Scientist: What stands out on this target is a glutamate in a loop, right beside an aspartate: a patch of negative charge next to greasy helix residues. The target is a response regulatory domain-containing protein from Alphaproteobacteria, and the binder is a small designed protein. Here are both starting sequences.

Target: MGLQGARVLIVEDEPIISALLDDMISELGAHVVQAAGTLAEAQQAARCSELDAAVLDINLLGEMSYPAAEELNKRAIPFIFVTGFAAEPIPSVLAHVPVVSKPYTLSNIKAGLLAATRRAPACDRRGQRQVR
Starting binder: GEITREQVDDDGKSYDAVVERLGENAWRVTVSRGEDVVTMLVEKKPQTDEYIYLTSAIPLAINRVPRQARERRARQ

This is the structural model for those sequences.
Amino acid sequence: MGLQGARVLIVEDEPIISALLDDMISELGAHVVQAAGTLAEAQQAARCSELDAAVLDINLLGEMSYPAAEELNKRAIPFIFVTGFAAEPIPSVLAHVPVVSKPYTLSNIKAGLLAATRRAPACDRRGQRQVR
Amino acid sequence: GEITREQVDDDGKSYDAVVERLGENAWRVTVSRGEDVVTMLVEKKPQTDEYIYLTSAIPLAINRVPRQARERRARQ
């Protein structure tokens, strides 16, 4: 299990949906350290918070979360997108990010987060293997 | 308002879910299994898809039934 102790940001504007994600992330052994309900809050958290991973809703009250996603990319913090039923156009620079469709299950959130963390430069560990 | 009833399977257990509309964007969500019952009063934001909202609220309510409660380890 690669998510034990991870500090996670949730970006989701619906409190009920955010609470469900919190439950799922906690069940995976991780900790939600911040939940952002607006793009401004998400950008601040993505820029400033100490994070190991994030879950980002693509559409926040009609605004796309891509600016927050780009901040996470700059910091090499792995994350996943979550989306509703319709496919959302995702900028090519973010096309590699795993996407999970609502409604969530523990299984698809877990799989998405693990996929995102496996591609991080720190691989499966806390960034201790860069000498090869 | 409108009342919807369904059975929901979660973690090998079956729950009864009753969703009663209380307003345009508000519901009473009740989940039960045997004598264990949880009721939540919920209100979605107008722009949120109703199906996605309710399919998130029901699992959240299930998580609050004692078998999955963080406070206790006593089953059911």

What does the binder do around that glutamate?

Colleague: It is Glu14 of the target, with Asp13 beside it. In the starting model, binder loop residues Lys45 and Thr48 hydrogen-bond there, while Tyr53, on the binder's helix, packs against Glu14 and target Ile16. Further along that helix, Ile52 reaches target Gly84, Phe85 and Lys102, Leu60 covers Ile16 and Ala19, and Asn63 hydrogen-bonds to Asp23. Structures and outcomes alike are computed from models of the two proteins together; nothing here is measured.

Scientist: Start with the helix, then. The first variant is p.Ile52Val. Ile52 packs against target Gly84, Phe85 and Lys102. What does the shorter side chain do?

Colleague: A large predicted loss, so the starting design stays the template. The model no longer settles on a trustworthy placement, so there are no new contacts to read. Valine is also greasy but smaller, and probably fills the space beside Phe85 less well.

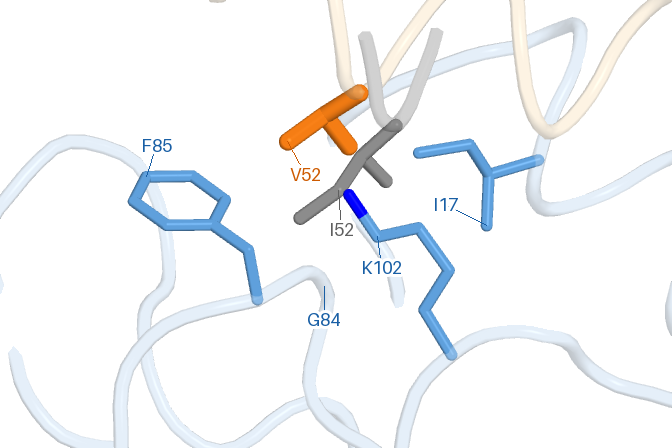
Close-up of p.Ile52Val, with the old side chain in gray, the new one in orange and target residues Ile17, Gly84, Phe85 and Lys102 in blue. These views use one predicted model apiece and draw its polar contacts as dashes; the text goes by what most predictions agree on, which may be fewer bonds.

Scientist: Next is p.Thr55Ile, one turn along the same helix. Thr55 rests against target Pro103. Does a bulkier, fully greasy side chain suit that spot?

Colleague: This substitution is predicted to weaken binding severely, and the template is unchanged. Again the binder has no reliable position in the model. Isoleucine is larger than threonine and lacks its hydroxyl; either difference could be the problem, though the model can't say which.

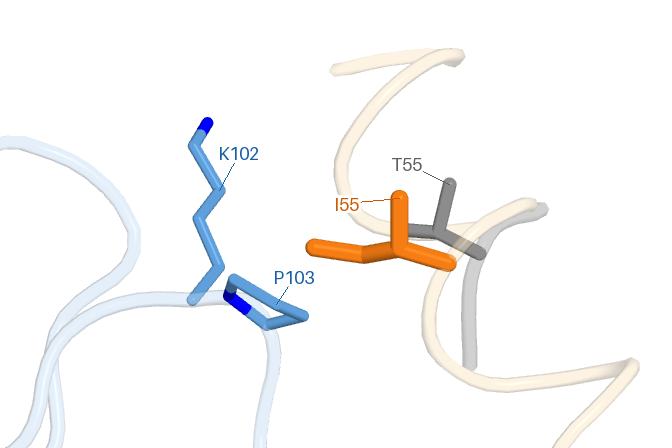
Close-up of p.Thr55Ile with target residues Lys102 and Pro103.

Scientist: Now the loop before the helix: p.Asp49Ile. Asp49 only grazes target Phe85, so an isoleucine there could offer that ring a greasy partner.

Colleague: Predicted binding is much weaker, and the template stands. No dependable pose emerges, so the hoped-for packing can't be confirmed. The old contact is too slight to explain so large a drop; losing the negative charge may matter, but that is an inference.

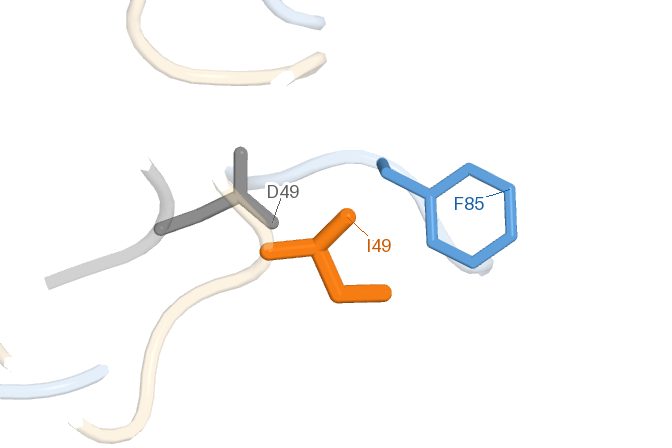
Close-up of p.Asp49Ile with target residue Phe85.

Scientist: Back on the helix, p.Tyr53Phe removes just a hydroxyl. Tyr53 packs on Glu14 and Ile16 of the target. Is that hydroxyl useful?

Colleague: Apparently not: the variant shows a predicted gain and becomes the new template. Phe53 keeps the same packing on Glu14 and Ile16, and Lys45 of the binder now also packs against Asp13. The tyrosine hydroxyl made no hydrogen bond to the target in the model, so shedding a polar group beside Ile16 is a plausible reason.

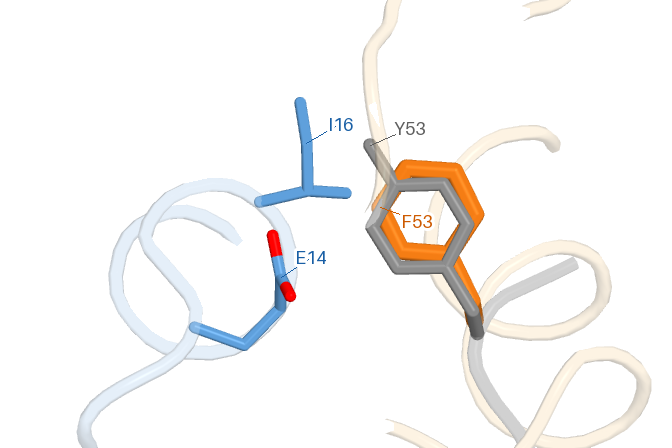
Close-up of p.Tyr53Phe with target residues Glu14 and Ile16.

Scientist: With Phe53 in the template, p.Phe53Ile asks whether the ring itself matters. Phe53 lies against Glu14 and Ile16.

Colleague: The substitution is expected to hurt, plainly though not drastically, so Phe53 stays. Ile53 still touches Glu14 but meets target Ile17 instead of Ile16, and Lys45 picks up packing on Leu61. Greasiness alone seems insufficient; the flat aromatic ring probably covers this patch better.

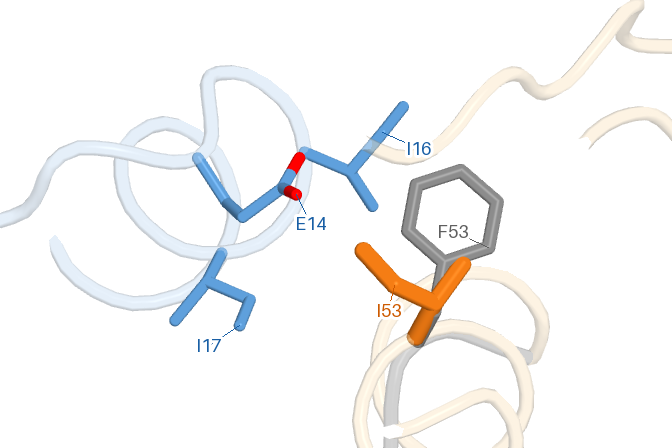
Close-up of p.Phe53Ile with target residues Glu14, Ile16 and Ile17.

Scientist: Then the loop residue facing the acidic patch, p.Lys45His. The side chain of Lys45 hydrogen-bonds to the backbone of Asp13, its own backbone hydrogen-bonds to Glu14, and it packs on both.

Colleague: Predicted binding is essentially unchanged, and the template keeps Lys45. His45 preserves all of those contacts and adds packing on Leu61. Histidine can also hydrogen-bond, which likely explains why the swap is tolerated.

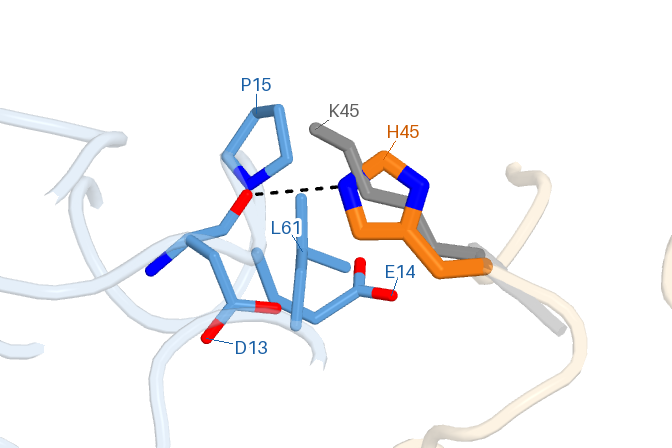
Close-up of p.Lys45His with target residues Asp13, Glu14, Pro15 and Leu61.

Scientist: Toward the end of the helix, p.Arg64His. In the template's model, Arg64 forms a salt bridge with target Asp23. Can histidine stand in?

Colleague: No; a large predicted loss, and the template holds. His64 hardly reaches Asp23, and Tyr51 lets go of Phe85, even though Lys45 gains packing on Pro15 and Leu60 on Leu20. Arginine is longer and reliably positive, so the lost charge pairing is the likeliest cause.

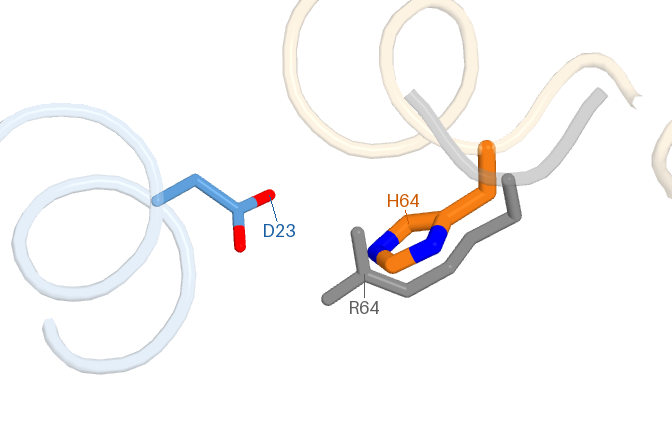
Close-up of p.Arg64His with target residue Asp23.

Scientist: Close by is p.Pro66Ala. Pro66 has no lasting contact with the target. Does changing it matter at all?

Colleague: It is predicted to strengthen binding, so the template now carries Ala66 as well as Phe53. Yet Ala66 touches nothing on the target either, and Tyr51 and Ile52 both lose their packing on Phe85. The contacts don't explain the gain. Alanine generally suits a helix better than proline, which may contribute, but that is only an inference.

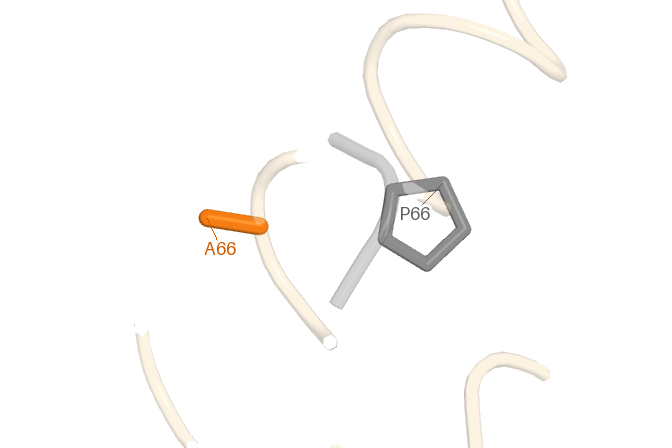
Close-up of p.Pro66Ala, with the old binder laid onto the new pose and no target residue close enough to be drawn.

Scientist: With Ala66 in place, p.Phe53Tyr puts the hydroxyl back. Phe53 still packs on Glu14 and Ile16. Is position 53 as particular as before?

Colleague: More so, if anything: predicted binding is far weaker, and Phe53 remains. The model gives no firm placement for the tyrosine version. The direction agrees with the earlier swap, and an unhelpful polar group next to Ile16 would fit both, but it doesn't account for the size of this drop.

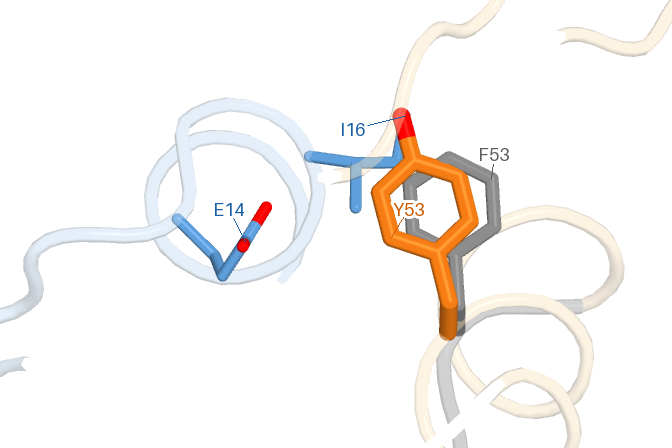
Close-up of p.Phe53Tyr with target residues Glu14 and Ile16.

Scientist: On the strand, p.Glu43Lys reverses a charge. Glu43 sits at the edge of the interface, just grazing target Glu14. Would a positive charge be attractive there?

Colleague: No real change is predicted, and the template keeps Glu43. Lys43 makes the same marginal approach to Glu14, while Asn63 loses its packing on Asp23. The side chain is probably too peripheral for its charge to count for much.

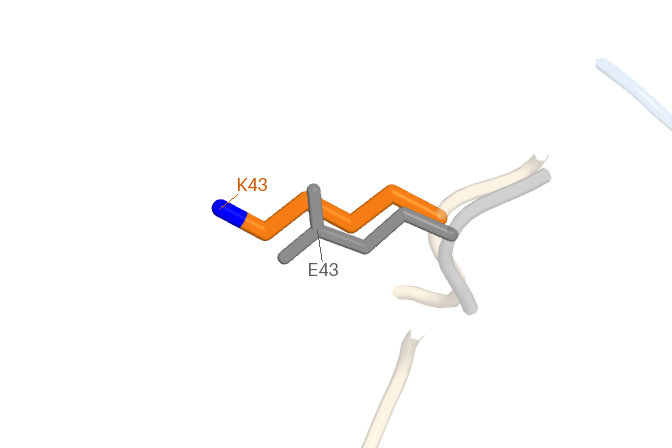
Close-up of p.Glu43Lys, with no target residue close enough to be drawn.

Scientist: In the middle of the helix, p.Leu60Ser trades a greasy side chain for a small polar one. Leu60 packs on target Ile16 and Ala19.

Colleague: This is predicted to diminish binding heavily, and the template is untouched. No convincing pose comes out. Serine is too small and too polar to replace leucine against those nonpolar neighbours, which is the likely reason.

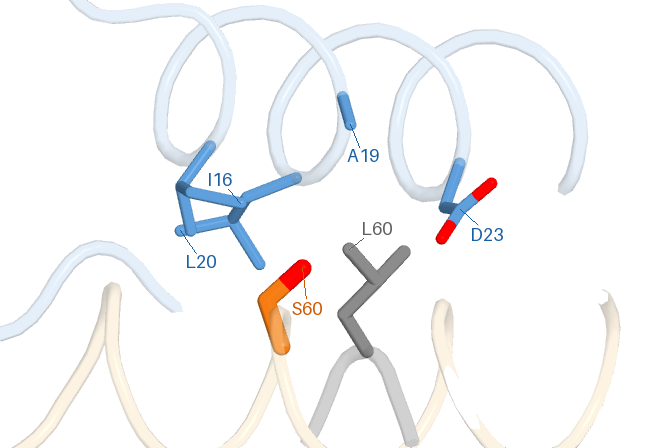
Close-up of p.Leu60Ser with target residues Ile16, Ala19, Leu20 and Asp23.

Scientist: One turn on, p.Asn63Phe. Asn63 hydrogen-bonds to Asp23 and packs on it. What if an aromatic ring takes its place?

Colleague: Another large predicted loss; Asn63 stays. The modelled position can't be trusted, so any new contacts are unknown. Phenylalanine can't make a side-chain hydrogen bond to Asp23, and that is probably costly.

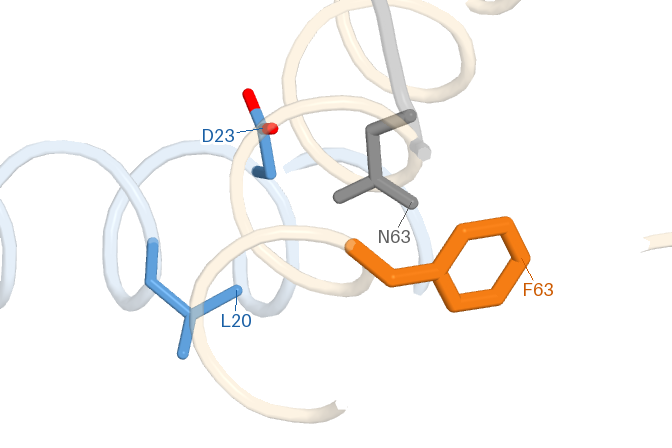
Close-up of p.Asn63Phe, with the variant laid onto the earlier design's pose and target residues Leu20 and Asp23.

Scientist: A gentler one on the strand: p.Val42Ile. Val42 packs on target Ile16, and isoleucine is slightly larger.

Colleague: The prediction barely moves, so Val42 is retained. Ile42 keeps the packing on Ile16, and Tyr51 and Ile52 regain contact with Phe85. Since both side chains are greasy and similar in shape, either probably serves here.

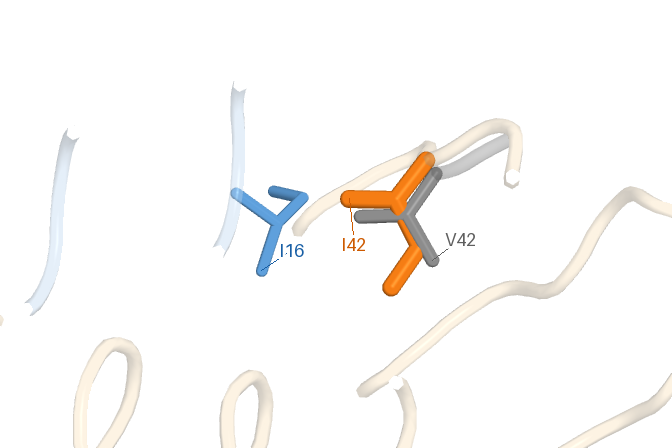
Close-up of p.Val42Ile with target residue Ile16.

Scientist: Position 63 again, with p.Asn63Tyr. Asn63 holds Asp23 by a hydrogen bond and packing. Tyrosine is aromatic but has a hydroxyl.

Colleague: Predicted binding is weaker, a plain loss rather than a collapse, and the template is kept. Tyr63 packs on target Leu20 and Met24, but the contacts with Asp23 are gone. As with phenylalanine, greasy contact doesn't seem to repay the missing hydrogen bond.

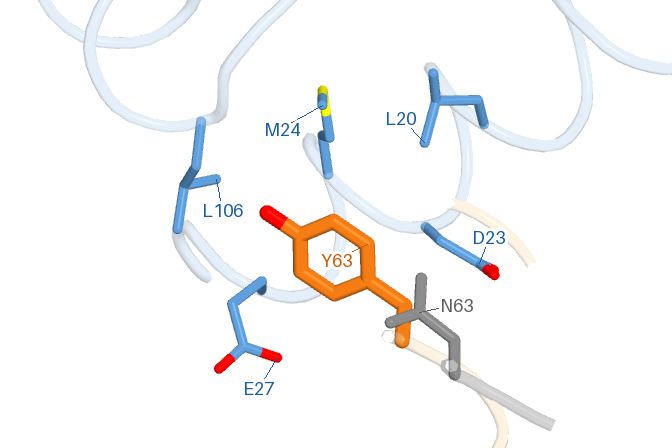
Close-up of p.Asn63Tyr with target residues Leu20, Asp23, Met24, Glu27 and Leu106.

Scientist: Then p.Glu43Arg, the other positive choice on the strand. Glu43 comes only marginally near Glu14.

Colleague: The prediction stays level, and so does the template. Arg43 gets no closer to Glu14 in any meaningful way, though Ser56 gains packing on Ile17. Like lysine, it suggests that charge at this edge has little influence.

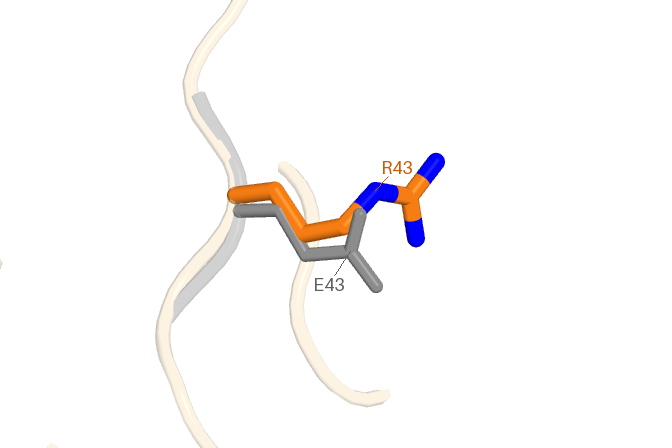
Close-up of p.Glu43Arg, with no target residue close enough to be drawn.

Scientist: Back to the loop with p.Asp49Gly, which removes the side chain altogether. Asp49 has its faint contact with Phe85.

Colleague: It is predicted to weaken binding badly, and Asp49 stays. Gly49 has no steady contact with the target, and Asn63 loses its packing on Asp23. Isoleucine and glycine both remove the acid, so its charge may matter, although its own contact is too faint to show how.

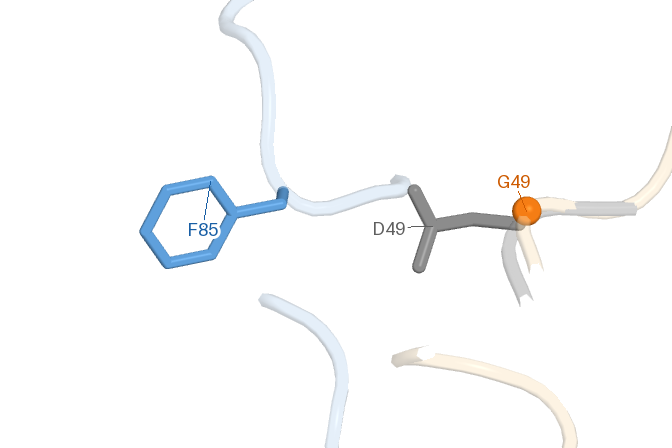
Close-up of p.Asp49Gly with target residue Phe85.

Scientist: Beside Lys45 comes p.Lys44Leu. Lys44 lies near Glu14 without really pressing on it.

Colleague: The result is a large predicted loss, leaving the template as it is. The leucine version has no believable placement. Swapping a positive charge for a greasy side chain near an acidic residue is a likely cause.

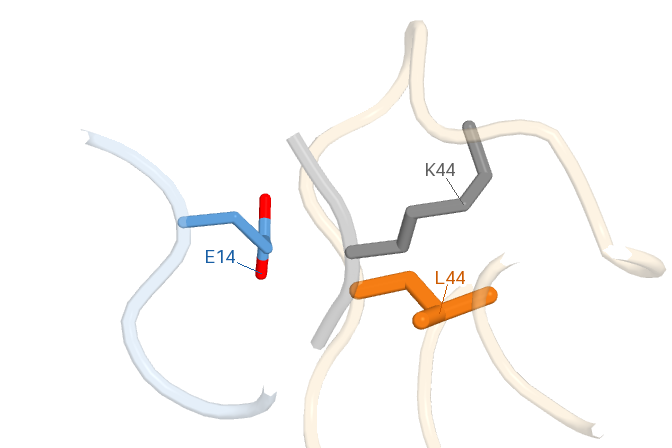
Close-up of p.Lys44Leu with target residue Glu14.

Scientist: And p.Lys44Asn, which stays polar but drops the charge? The old lysine is the same light neighbour of Glu14.

Colleague: It is expected to hurt, though less than leucine does, so Lys44 remains. Asn44 is just as loosely placed by Glu14. Lys45 loses its side-chain hydrogen bond to the Asp13 backbone and Asn63 its packing on Asp23, while Ser56 gains Ile17. Losing the positive charge fits both results at this position.

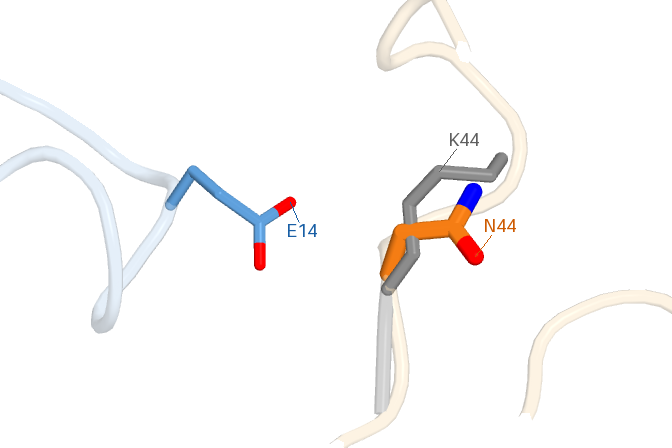
Close-up of p.Lys44Asn with target residue Glu14.

Scientist: So which design is the overall best?

Colleague: The template carrying p.Tyr53Phe/p.Pro66Ala. Together these substitutions give a large predicted gain over the starting design, and each is a predicted gain when added.

Final binder: GEITREQVDDDGKSYDAVVERLGENAWRVTVSRGEDVVTMLVEKKPQTDEYIFLTSAIPLAINRVARQARERRARQ

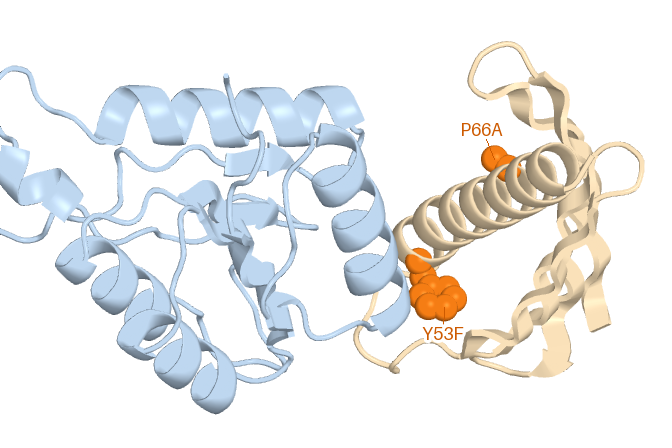
The whole final complex, with the target in pale blue, the binder in pale orange and the side chains that differ from the start as orange spheres.

Scientist: What does this target want from a binder, then?

Colleague: The predictions favor a greasy helix face with polar anchors around it. At 53, they prefer phenylalanine over tyrosine or isoleucine against Glu14 and Ile16. Leucine at 60 suits Ile16 and Ala19, and isoleucine at 52 suits the stretch by Gly84 and Lys102; serine at 60 and valine at 52 are best avoided. Threonine at 55 is favored over isoleucine beside Pro103.

Scientist: And the polar positions?

Colleague: Keep asparagine at 63 for Asp23, since neither aromatic replacement is predicted to match it. Arginine at 64 is favored over histidine, though its salt bridge isn't a steady feature of the final model. Near Glu14, keep a lysine at 44; at 45, lysine or histidine will do. Keep the aspartate at 49 too, with the reason left open.

Scientist: Where is there freedom?

Colleague: At 42, valine and isoleucine look equivalent, and at 43 either charge is tolerated. Alanine is preferred to proline at 66, without a contact to explain it. That is a useful caution: touching the target lightly, or not at all, doesn't make a position unimportant.